Q: Which surface of the target does this nanobody cover?
The target, a tetratricopeptide repeat protein from Selenomonas ruminantium: MNDSKEVAAYFNRGVCYMQMKSYTNALNDFNVAITINPKFANGYLYYMRGNTYGILGDFDKAIVDHKKALEINPNFEEARRSLQADYENMKMRG
The starting nanobody: QVQLVESGGGSVQAGGSLRLSCAASGRFFSIFSMAWFRQAPGKERENVAVIDRVEGSTYYAESVKGRFTISRDNAKNTVYLQMNSLKPEDTAVYYCAANSEYNGGARRPEDFSYWGQGTQVTVSS

Folding the sequences together gives this model.
Amino acid sequence: MNDSKEVAAYFNRGVCYMQMKSYTNALNDFNVAITINPKFANGYLYYMRGNTYGILGDFDKAIVDHKKALEINPNFEEARRSLQADYENMKMRG
Amino acid sequence: QVQLVESGGGSVQAGGSLRLSCAASGRFFSIFSMAWFRQAPGKERENVAVIDRVEGSTYYAESVKGRFTISRDNAKNTVYLQMNSLKPEDTAVYYCAANSEYNGGARRPEDFSYWGQGTQVTVSS
Repeated sequence: MNDSKEVAAYFNRGVCYMQMKSYTNALNDFNVAITINPKFANGYLYYMRGNTYGILGDFDKAIVDHKKALEINPNFEEARRSLQADYENMKMRG
Repeated sequence: QVQLVESGGGSVQAGGSLRLSCAASGRFFSIFSMAWFRQAPGKERENVAVIDRVEGSTYYAESVKGRFTISRDNAKNTVYLQMNSLKPEDTAVYYCAANSEYNGGARRPEDFSYWGQGTQVTVSS
């Protein structure tokens, strides 16, 4: 019944950890939130986890998550731009 | 970390129009809602309009319904307030606010994490 409040709490704490540069803690909270409701916040949940993976240099996982965000919300321009950046960043690792 | 920069304020005669803009810049991962607040001399800061960037829904204070329109350009992280049919009672400092935490019901000043410096709107009779 209160899944929406619980997922929001984990999501918001994950976002707070991102601001604090506590990326591993952010991932942990986003993972829990995804387990509770993977469609929470109309694609922003996967968008944020993808951004976290991108910061950590895991561009493969960033791409997967940003694509999932676009699958949930096809009009999510920020996710589309982040996905483009993921591909570009992956090429530059080479 | 997020900076909000307002523009578009000024002086106008009653019945006139102004368009306020607020652009978000700096280091941020998401802004879930943006809002306009205003504060007239001797009054508390009050919510004027809110736009939810996740769902696209809008909220307006009763005193501005039908006259003000909040809108967004997500590509530029910018929100606008079109103010039509302005009245002397609309005279105030207008503040842009943003929330980087997801709260679909954000209405109160404490629901918003980032604030602009304010821009003066003066409506003379």

A: It covers a mostly greasy face of a helical protein. Target helices supply F11, N12, M18, Q19, Y44, M48 and I55, with E78 as a negative charge at one side; target loops add K21, a positive charge, and the stretch F40, A41 and N42. On the binder, F29 and F32 in CDR1 sit on the helices, F29 against M18, Q19, M48 and I55, and F32 against F11 and Y44. In CDR2, R53 forms a salt bridge with E78, while V54 packs on A41 and Y44 and its backbone hydrogen-bonds to N42. In CDR3, Y102 packs on F11, F40 and A41, with a backbone hydrogen bond to N12. One awkward spot is R27, a positive charge close to K21. Numbering simply counts along each chain, not by an antibody scheme. Structures and binding effects here are all computed estimates, and only experiments could confirm them.

Q: Take N99S+S100V in CDR3 first. What do the old residues do, and how does the mutant fare?

A: N99 has no steady contact with the target, and S100 only brushes V15 and Q19. The double mutant comes out behind the starting design in the prediction, so the start remains the incumbent. The model does not place the mutant reliably on the target, so there are no new contacts to read, and the loss cannot be assigned to either mutation.

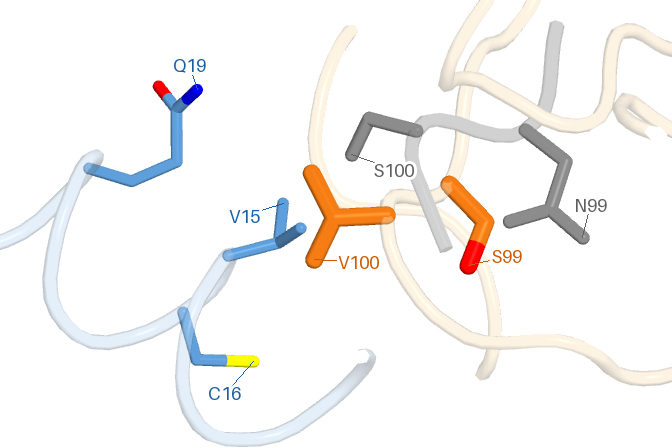
N99S and S100V close up, with target residues V15, C16 and Q19; old side chains are gray, new ones orange and target residues blue. Here and below, any dashes link polar atoms that lie close in one sampled model; a bond that most other predictions lack is treated as absent in the text.

Q: What about R27Y alone, in CDR1?

A: R27 sits near the target's K21, so two positive charges face each other. Tyrosine removes that clash and offers an aromatic ring. Even so, the mutant is expected to be a weaker binder than the incumbent, which stays as it is. Its placement on the target is uncertain, so the contacts do not explain the result. Relieving a repulsion on paper is evidently not enough by itself in this background.

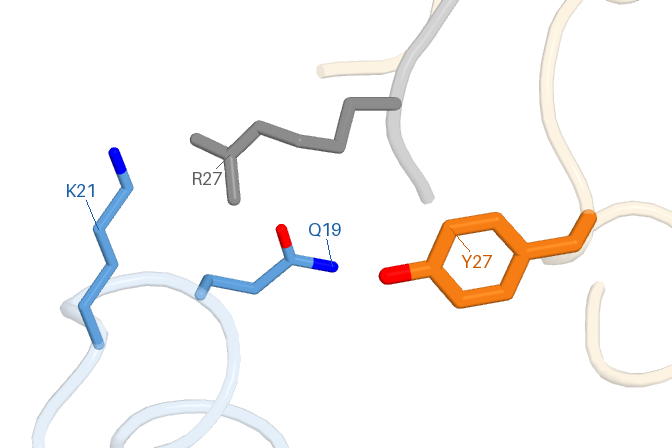
R27Y, laid onto the earlier design's pose, with target residues Q19 and K21.

Q: And F32Y+S100T+Y114R?

A: F32 in CDR1 packs on F11 and Y44 of the target, S100 grazes V15 and Q19, and Y114, late in CDR3, has no steady contact. Together the mutations are predicted to be damaging, and the incumbent holds. Again the model settles on no dependable arrangement. One possible factor is the hydroxyl that F32Y brings to a greasy contact, but with three changes at once none can be singled out.

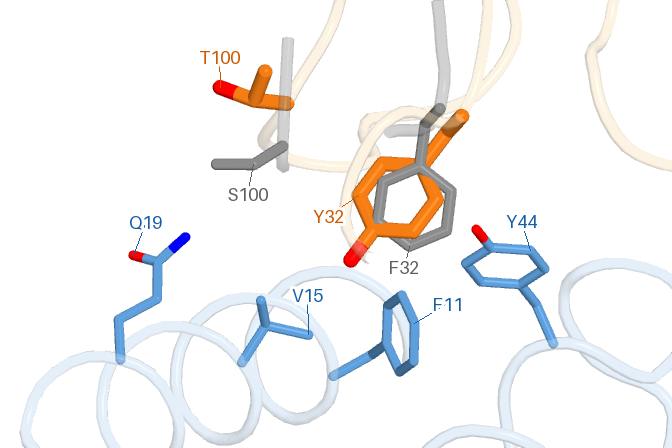
F32Y and S100T, with target residues F11, V15, Q19 and Y44.

Q: A106S is a small change in CDR3. Does it matter?

A: A106 has no steady contact with the target, and serine adds only a hydroxyl. The prediction is nevertheless a loss against the incumbent, which is kept. The mutant's pose is not trustworthy, and nothing at the interface accounts for the result. A residue away from the target can still count, perhaps through the loop's own shape.

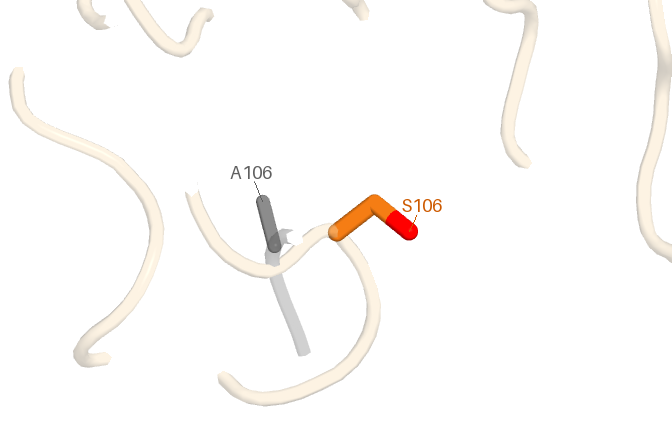
A106S, with no target residue close enough to be drawn.

Q: Next is F28W+F29I, side by side in CDR1.

A: F28 makes no steady contact, whereas F29 is a main anchor, packed on M18, Q19, M48 and I55. This pair comes out behind in the prediction, leaving the incumbent unchanged. The mutant's binding mode is unresolved. Swapping F29's aromatic ring for a smaller aliphatic chain may weaken the anchor, though F28W could equally be responsible.

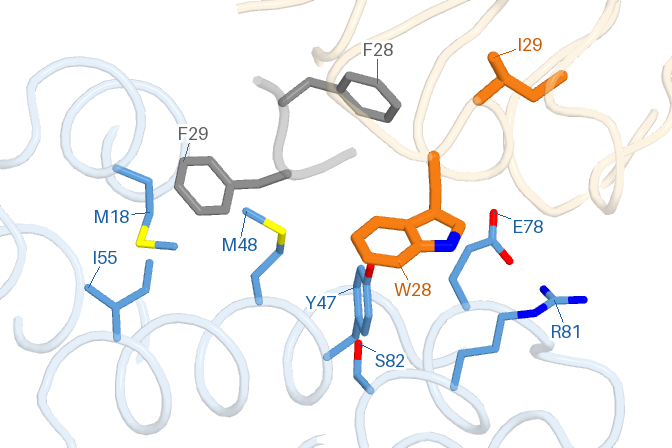
F28W and F29I, laid onto the earlier design's pose, with target residues M18, Y47, M48, I55, E78, R81 and S82.

Q: R53F+E101V+N103L removes two charged residues, one of them in a salt bridge. What follows?

A: R53 in CDR2 holds the salt bridge with E78. In CDR3, E101 lightly touches N12 and N103 touches nothing steadily. The triple mutant is predicted to be advantageous and becomes the incumbent. F53 now skims Y44, V101 lightly meets N12 and C16, and L103 stays clear of the target. The charge on E78 is not abandoned: the framework residue R72 forms a salt bridge with it instead. F32 also reaches V15, and the backbone of A75 hydrogen-bonds to R81. Greasier side chains plausibly suit this greasy face, but the gain belongs to the set, not to any one mutation.

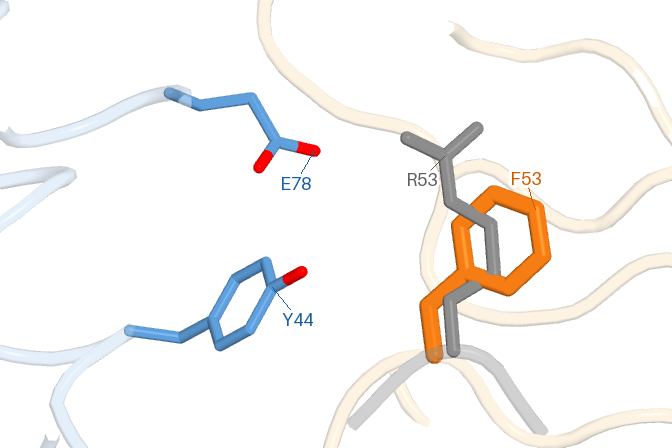
R53F, with target residues Y44 and E78.

Q: On that new incumbent, what does G104E do?

A: G104, in CDR3, has no steady contact with the target. Its replacement is a predicted gain, and the G104E mutant is the new incumbent. E104 does not settle on the target either, so the contacts offer no explanation. As a single mutation it does earn the credit, but any reason, such as an effect on the loop itself, is a guess.

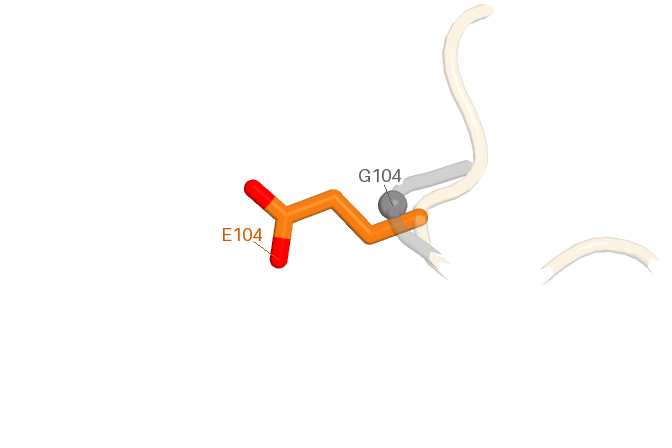
G104E, with no target residue close enough to be drawn.

Q: S100V returns, this time with S33A. What is at stake?

A: S33 in CDR1 touches nothing steadily. S100 now does more than in the starting design: both its side chain and its backbone hydrogen-bond to Q19. Despite putting those bonds at risk, the mutant is expected to be a stronger binder and takes over as incumbent. V100 keeps only a light touch on V15 and Q19, A33 makes no steady contact, and A75 loses its bond to R81, while Y102 regains its packing on A41. A nonpolar residue near V15 is reasonable, yet S33A may contribute as much. S100V sits in a losing pair earlier, with a different partner and background, so its value is not settled.

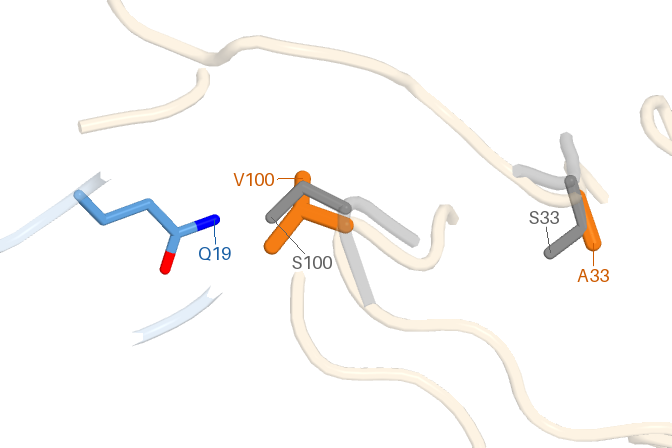
S33A and S100V, with target residue Q19.

Q: R27Y also returns, now with F29W. How does this CDR1 pair do?

A: R27 still sits by K21, its like charge, and F29 still packs on M18, Q19, M48 and I55. The pair comes out ahead in the prediction and is carried forward. Y27 now packs on Q19 and K21, and its side chain hydrogen-bonds to the backbone of M18. W29 packs on M18, M48, N51 and I55 and also bonds to the M18 backbone. Large aromatic rings that can also hydrogen-bond seem well matched to this patch. R27Y loses by itself on the starting design, so its benefit may depend on W29 or on the other accepted mutations.

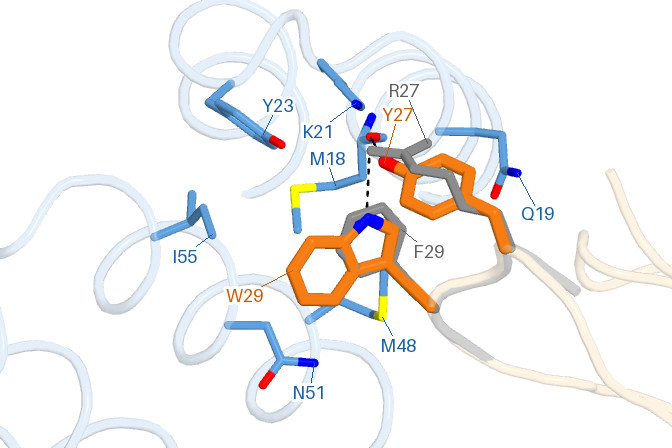
R27Y and F29W, with target residues M18, Q19, K21, Y23, M48, N51 and I55.

Q: What if F28, next door, becomes arginine?

A: F28 only grazes Q19 in the incumbent. F28R is predicted to be damaging, so the incumbent stands. The mutant does make contacts: R28 hydrogen-bonds to the backbone of Q19 and packs on K21, and W29, S30 and N77 each gain a hydrogen bond. But Y27 loses its bond to M18 and its packing on Q19 and K21. The likely reason is charge, since R28 puts a positive group beside K21.

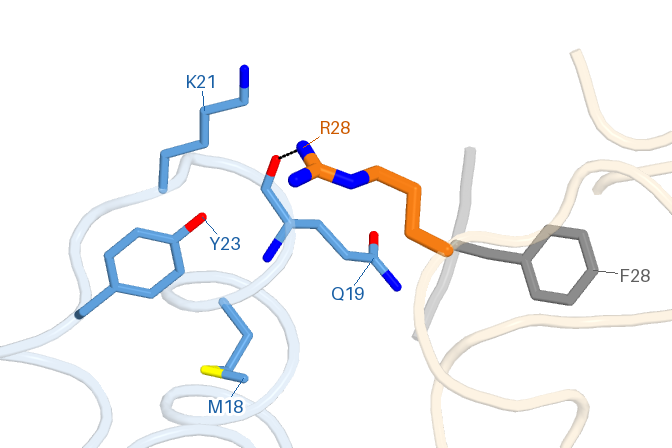
F28R, with target residues M18, Q19, K21 and Y23.

Q: Consider F28M+F32I+V54S.

A: F28 touches Q19 lightly, F32 packs on F11, V15 and Y44, and V54 packs on A41 and Y44 with its backbone bonded to N42. The predicted loss is large, and the incumbent remains. I32 keeps F11 and Y44 but not V15; S54 keeps its packing but not the bond to N42; M28 brushes M18 and Q19. Y27 loses its contacts as well, while V101 packs more firmly on N12 and V15. Less aromatic and greasy surface is a fair suspicion, though the three mutations cannot be separated.

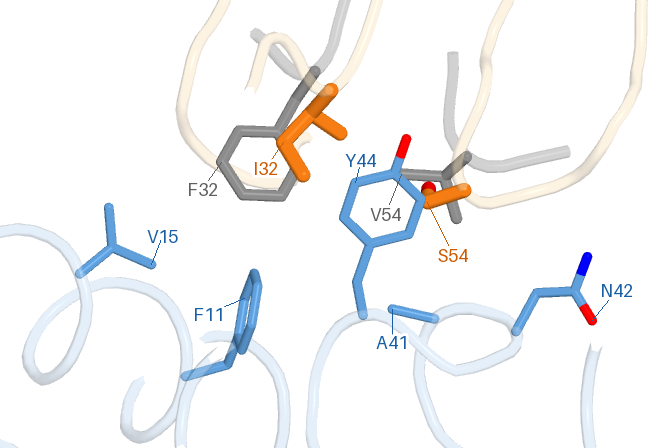
F32I and V54S, with target residues F11, V15, A41, N42 and Y44.

Q: And Y27R+V54Q?

A: Y27 holds the M18 backbone and packs on Q19 and K21; V54 has the contacts just described. This mutant is expected to be a weaker binder, and the incumbent is retained. R27 finds no steady contact, whereas Q54 keeps everything V54 had. Y102 shifts its packing from A41 to A8. Returning a positive charge near K21 is the likelier problem, but V54Q is not cleared by this test.

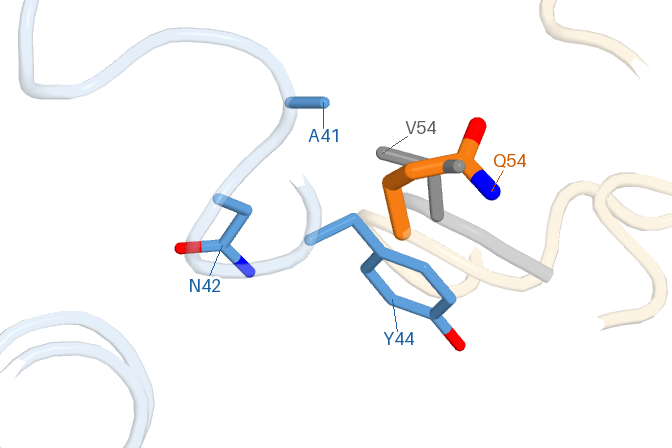
V54Q, with target residues A41, N42 and Y44.

Q: Y27T+F32L trims two aromatic residues. With what effect?

A: The residues at stake are Y27, on M18, Q19 and K21, and F32, on F11, V15 and Y44. In the prediction the mutant falls behind the incumbent, which is kept. T27 reaches nothing steadily, and L32 loses V15 while keeping F11 and Y44. W29 gives up its side-chain bond to M18 for a backbone bond to Y47, and F53's backbone bond to Y44 disappears. Loss of ring surface probably matters, with the share of each mutation unknown.

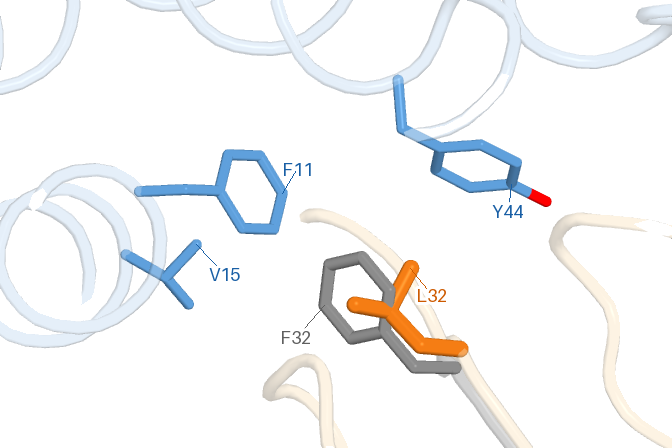
F32L, with target residues F11, V15 and Y44.

Q: S30L puts a greasy residue into CDR1. Does the greasy face welcome it?

A: S30 only skims Y44 and M48. The single mutation is predicted to be strongly damaging, and the incumbent stays. L30 does pack on Q19 and M48, and F32, N74 and V101 pick up packing too, yet Y27 loses its bond to M18 and its packing on Q19 and K21. Perhaps the bulkier leucine disturbs its neighbours, so that added contact costs more than it brings.

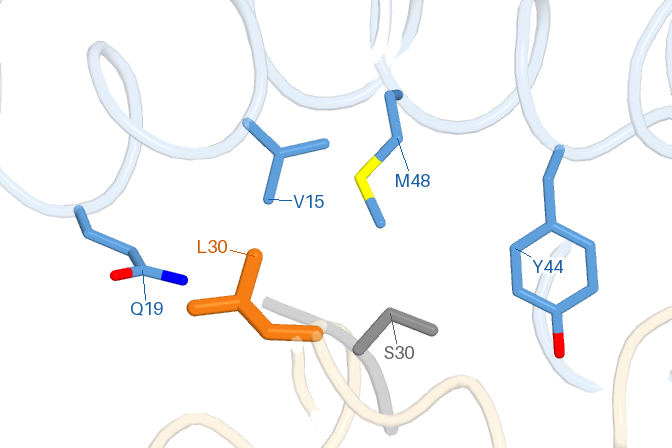
S30L, with target residues V15, Q19, Y44 and M48.

Q: And V100W, a big aromatic in CDR3?

A: V100 lightly touches V15. Tryptophan there is a large predicted loss, and valine is kept in the incumbent. W100 gains no more than a light touch on V15 and Q19, while Y27 again loses all its listed contacts. Size is the probable trouble: a much larger side chain finds little to hold.

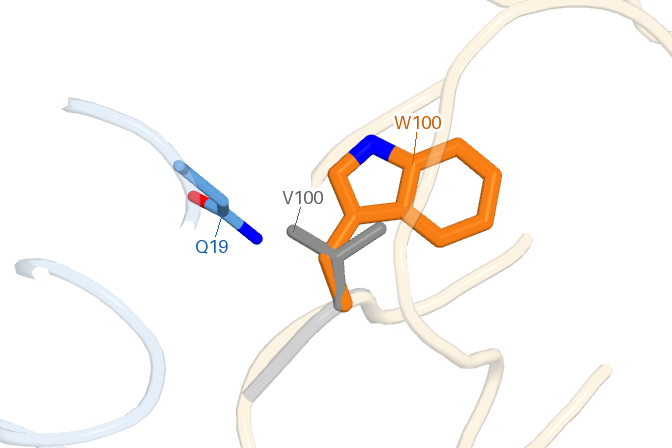
V100W, with target residue Q19.

Q: What happens with S30E+F32V+Y102D?

A: S30 grazes Y44 and M48, F32 packs on F11, V15 and Y44, and Y102 packs on F11, F40 and A41 with its backbone bonded to N12. The triple mutant comes out far behind in the prediction, so the incumbent is unchanged. The model finds no reliable placement for it. Two acids and a smaller side chain replacing contact residues on a greasy face fit that result, but the blame cannot be divided.

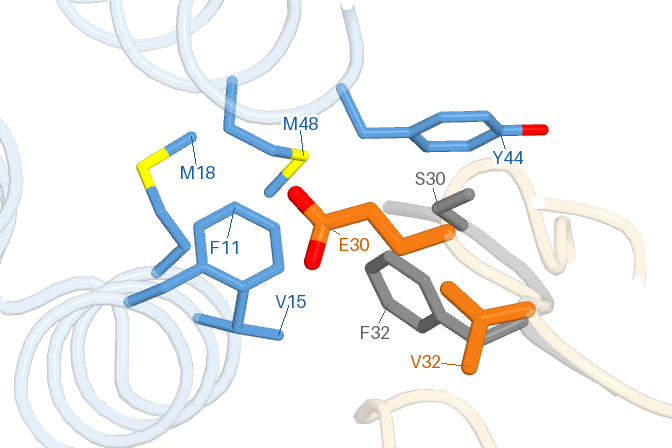
S30E and F32V, laid onto the earlier design's pose, with target residues F11, V15, M18, Y44 and M48.

Q: I31Y+E55H touches the edges of CDR1 and CDR2. Is it tolerated?

A: I31 barely meets Y44, and E55 barely meets N42. The prediction is a loss, and the incumbent is not replaced. H55 packs on N42 and F28 on Q19, but Y31 has no steady contact, Y27 loses M18 and K21, and Y102 loses A41. The weakened neighbours fit the result, though which mutation upsets them is unclear.

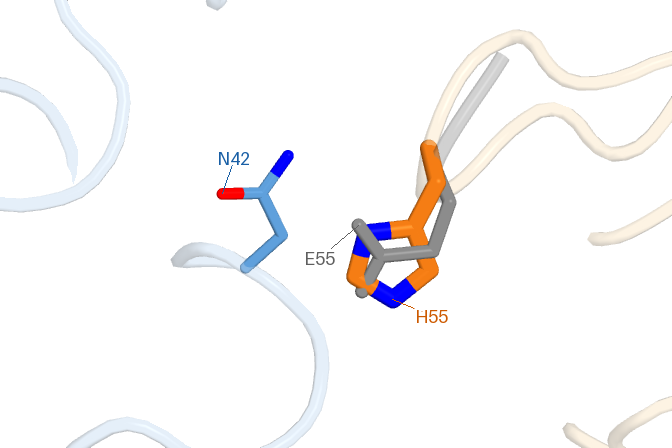
E55H, with target residue N42.

Q: Finally, Y27I+F28G+V101T?

A: Y27 has its bond to M18 and its packing on Q19 and K21, F28 grazes Q19, and V101 lightly touches N12, V15 and C16. The mutant is predicted to be damaging. I27 and G28 make no steady contact; T101 packs on N12, and V100's backbone bonds to Q19, but W29 loses its bond to M18 and its packing on M18 and N51. Isoleucine cannot replace tyrosine's ring and hydroxyl, a plausible part of the loss. The incumbent therefore ends as the overall best, predicted to be a far stronger binder than the start. It carries R27Y, F29W, S33A, R53F, S100V, E101V, N103L and G104E.

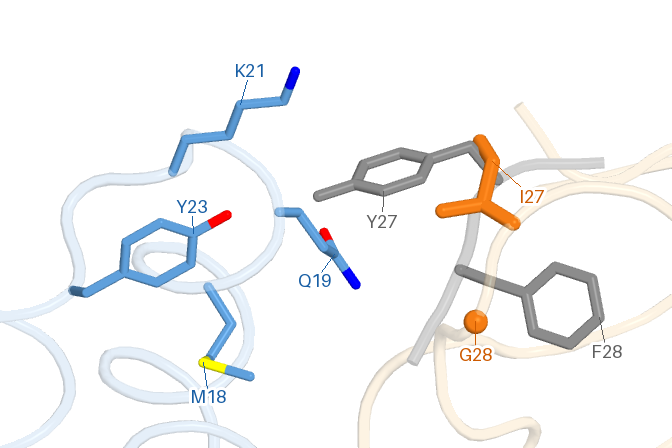
Y27I and F28G, with target residues M18, Q19, K21 and Y23.

The best design: QVQLVESGGGSVQAGGSLRLSCAASGYFWSIFAMAWFRQAPGKERENVAVIDFVEGSTYYAESVKGRFTISRDNAKNTVYLQMNSLKPEDTAVYYCAANVVYLEGARRPEDFSYWGQGTQVTVSS

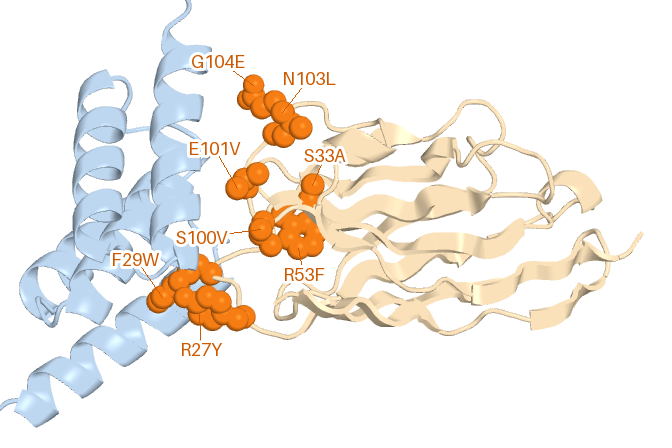
The whole final complex, target pale blue and binder pale orange, with side chains that differ from the start as orange spheres.

Q: So what does this target want from a binder?

A: The predictions favor aromatic side chains in CDR1. Tyrosine at 27, beside tryptophan at 29, reaches M18 and its surroundings; arginine, threonine and isoleucine at 27 all sit in losing mutants, and tyrosine itself loses without the later changes. Phenylalanine at 32 suits F11, V15 and Y44, and tyrosine, isoleucine, leucine and valine there all lose, though always in company. Y102 and V54 cover the F40 to N42 side. Their replacements also lose, but never alone, so the case for them rests mainly on their contacts.

Around these anchors, restraint is favored. Leucine at 30 and tryptophan at 100 are each strongly damaging as single mutations, so small serine and modest valine look preferable. Another positive charge near K21 is best avoided, as F28R shows by itself; E78, in contrast, suits a positive partner, a role R72 fills in the best design. Phenylalanine at 53 and valine at 101 belong to a winning set but are not proven individually. Lastly, G104E helps and A106S hurts without touching the target, a reminder that contacts alone do not explain every prediction.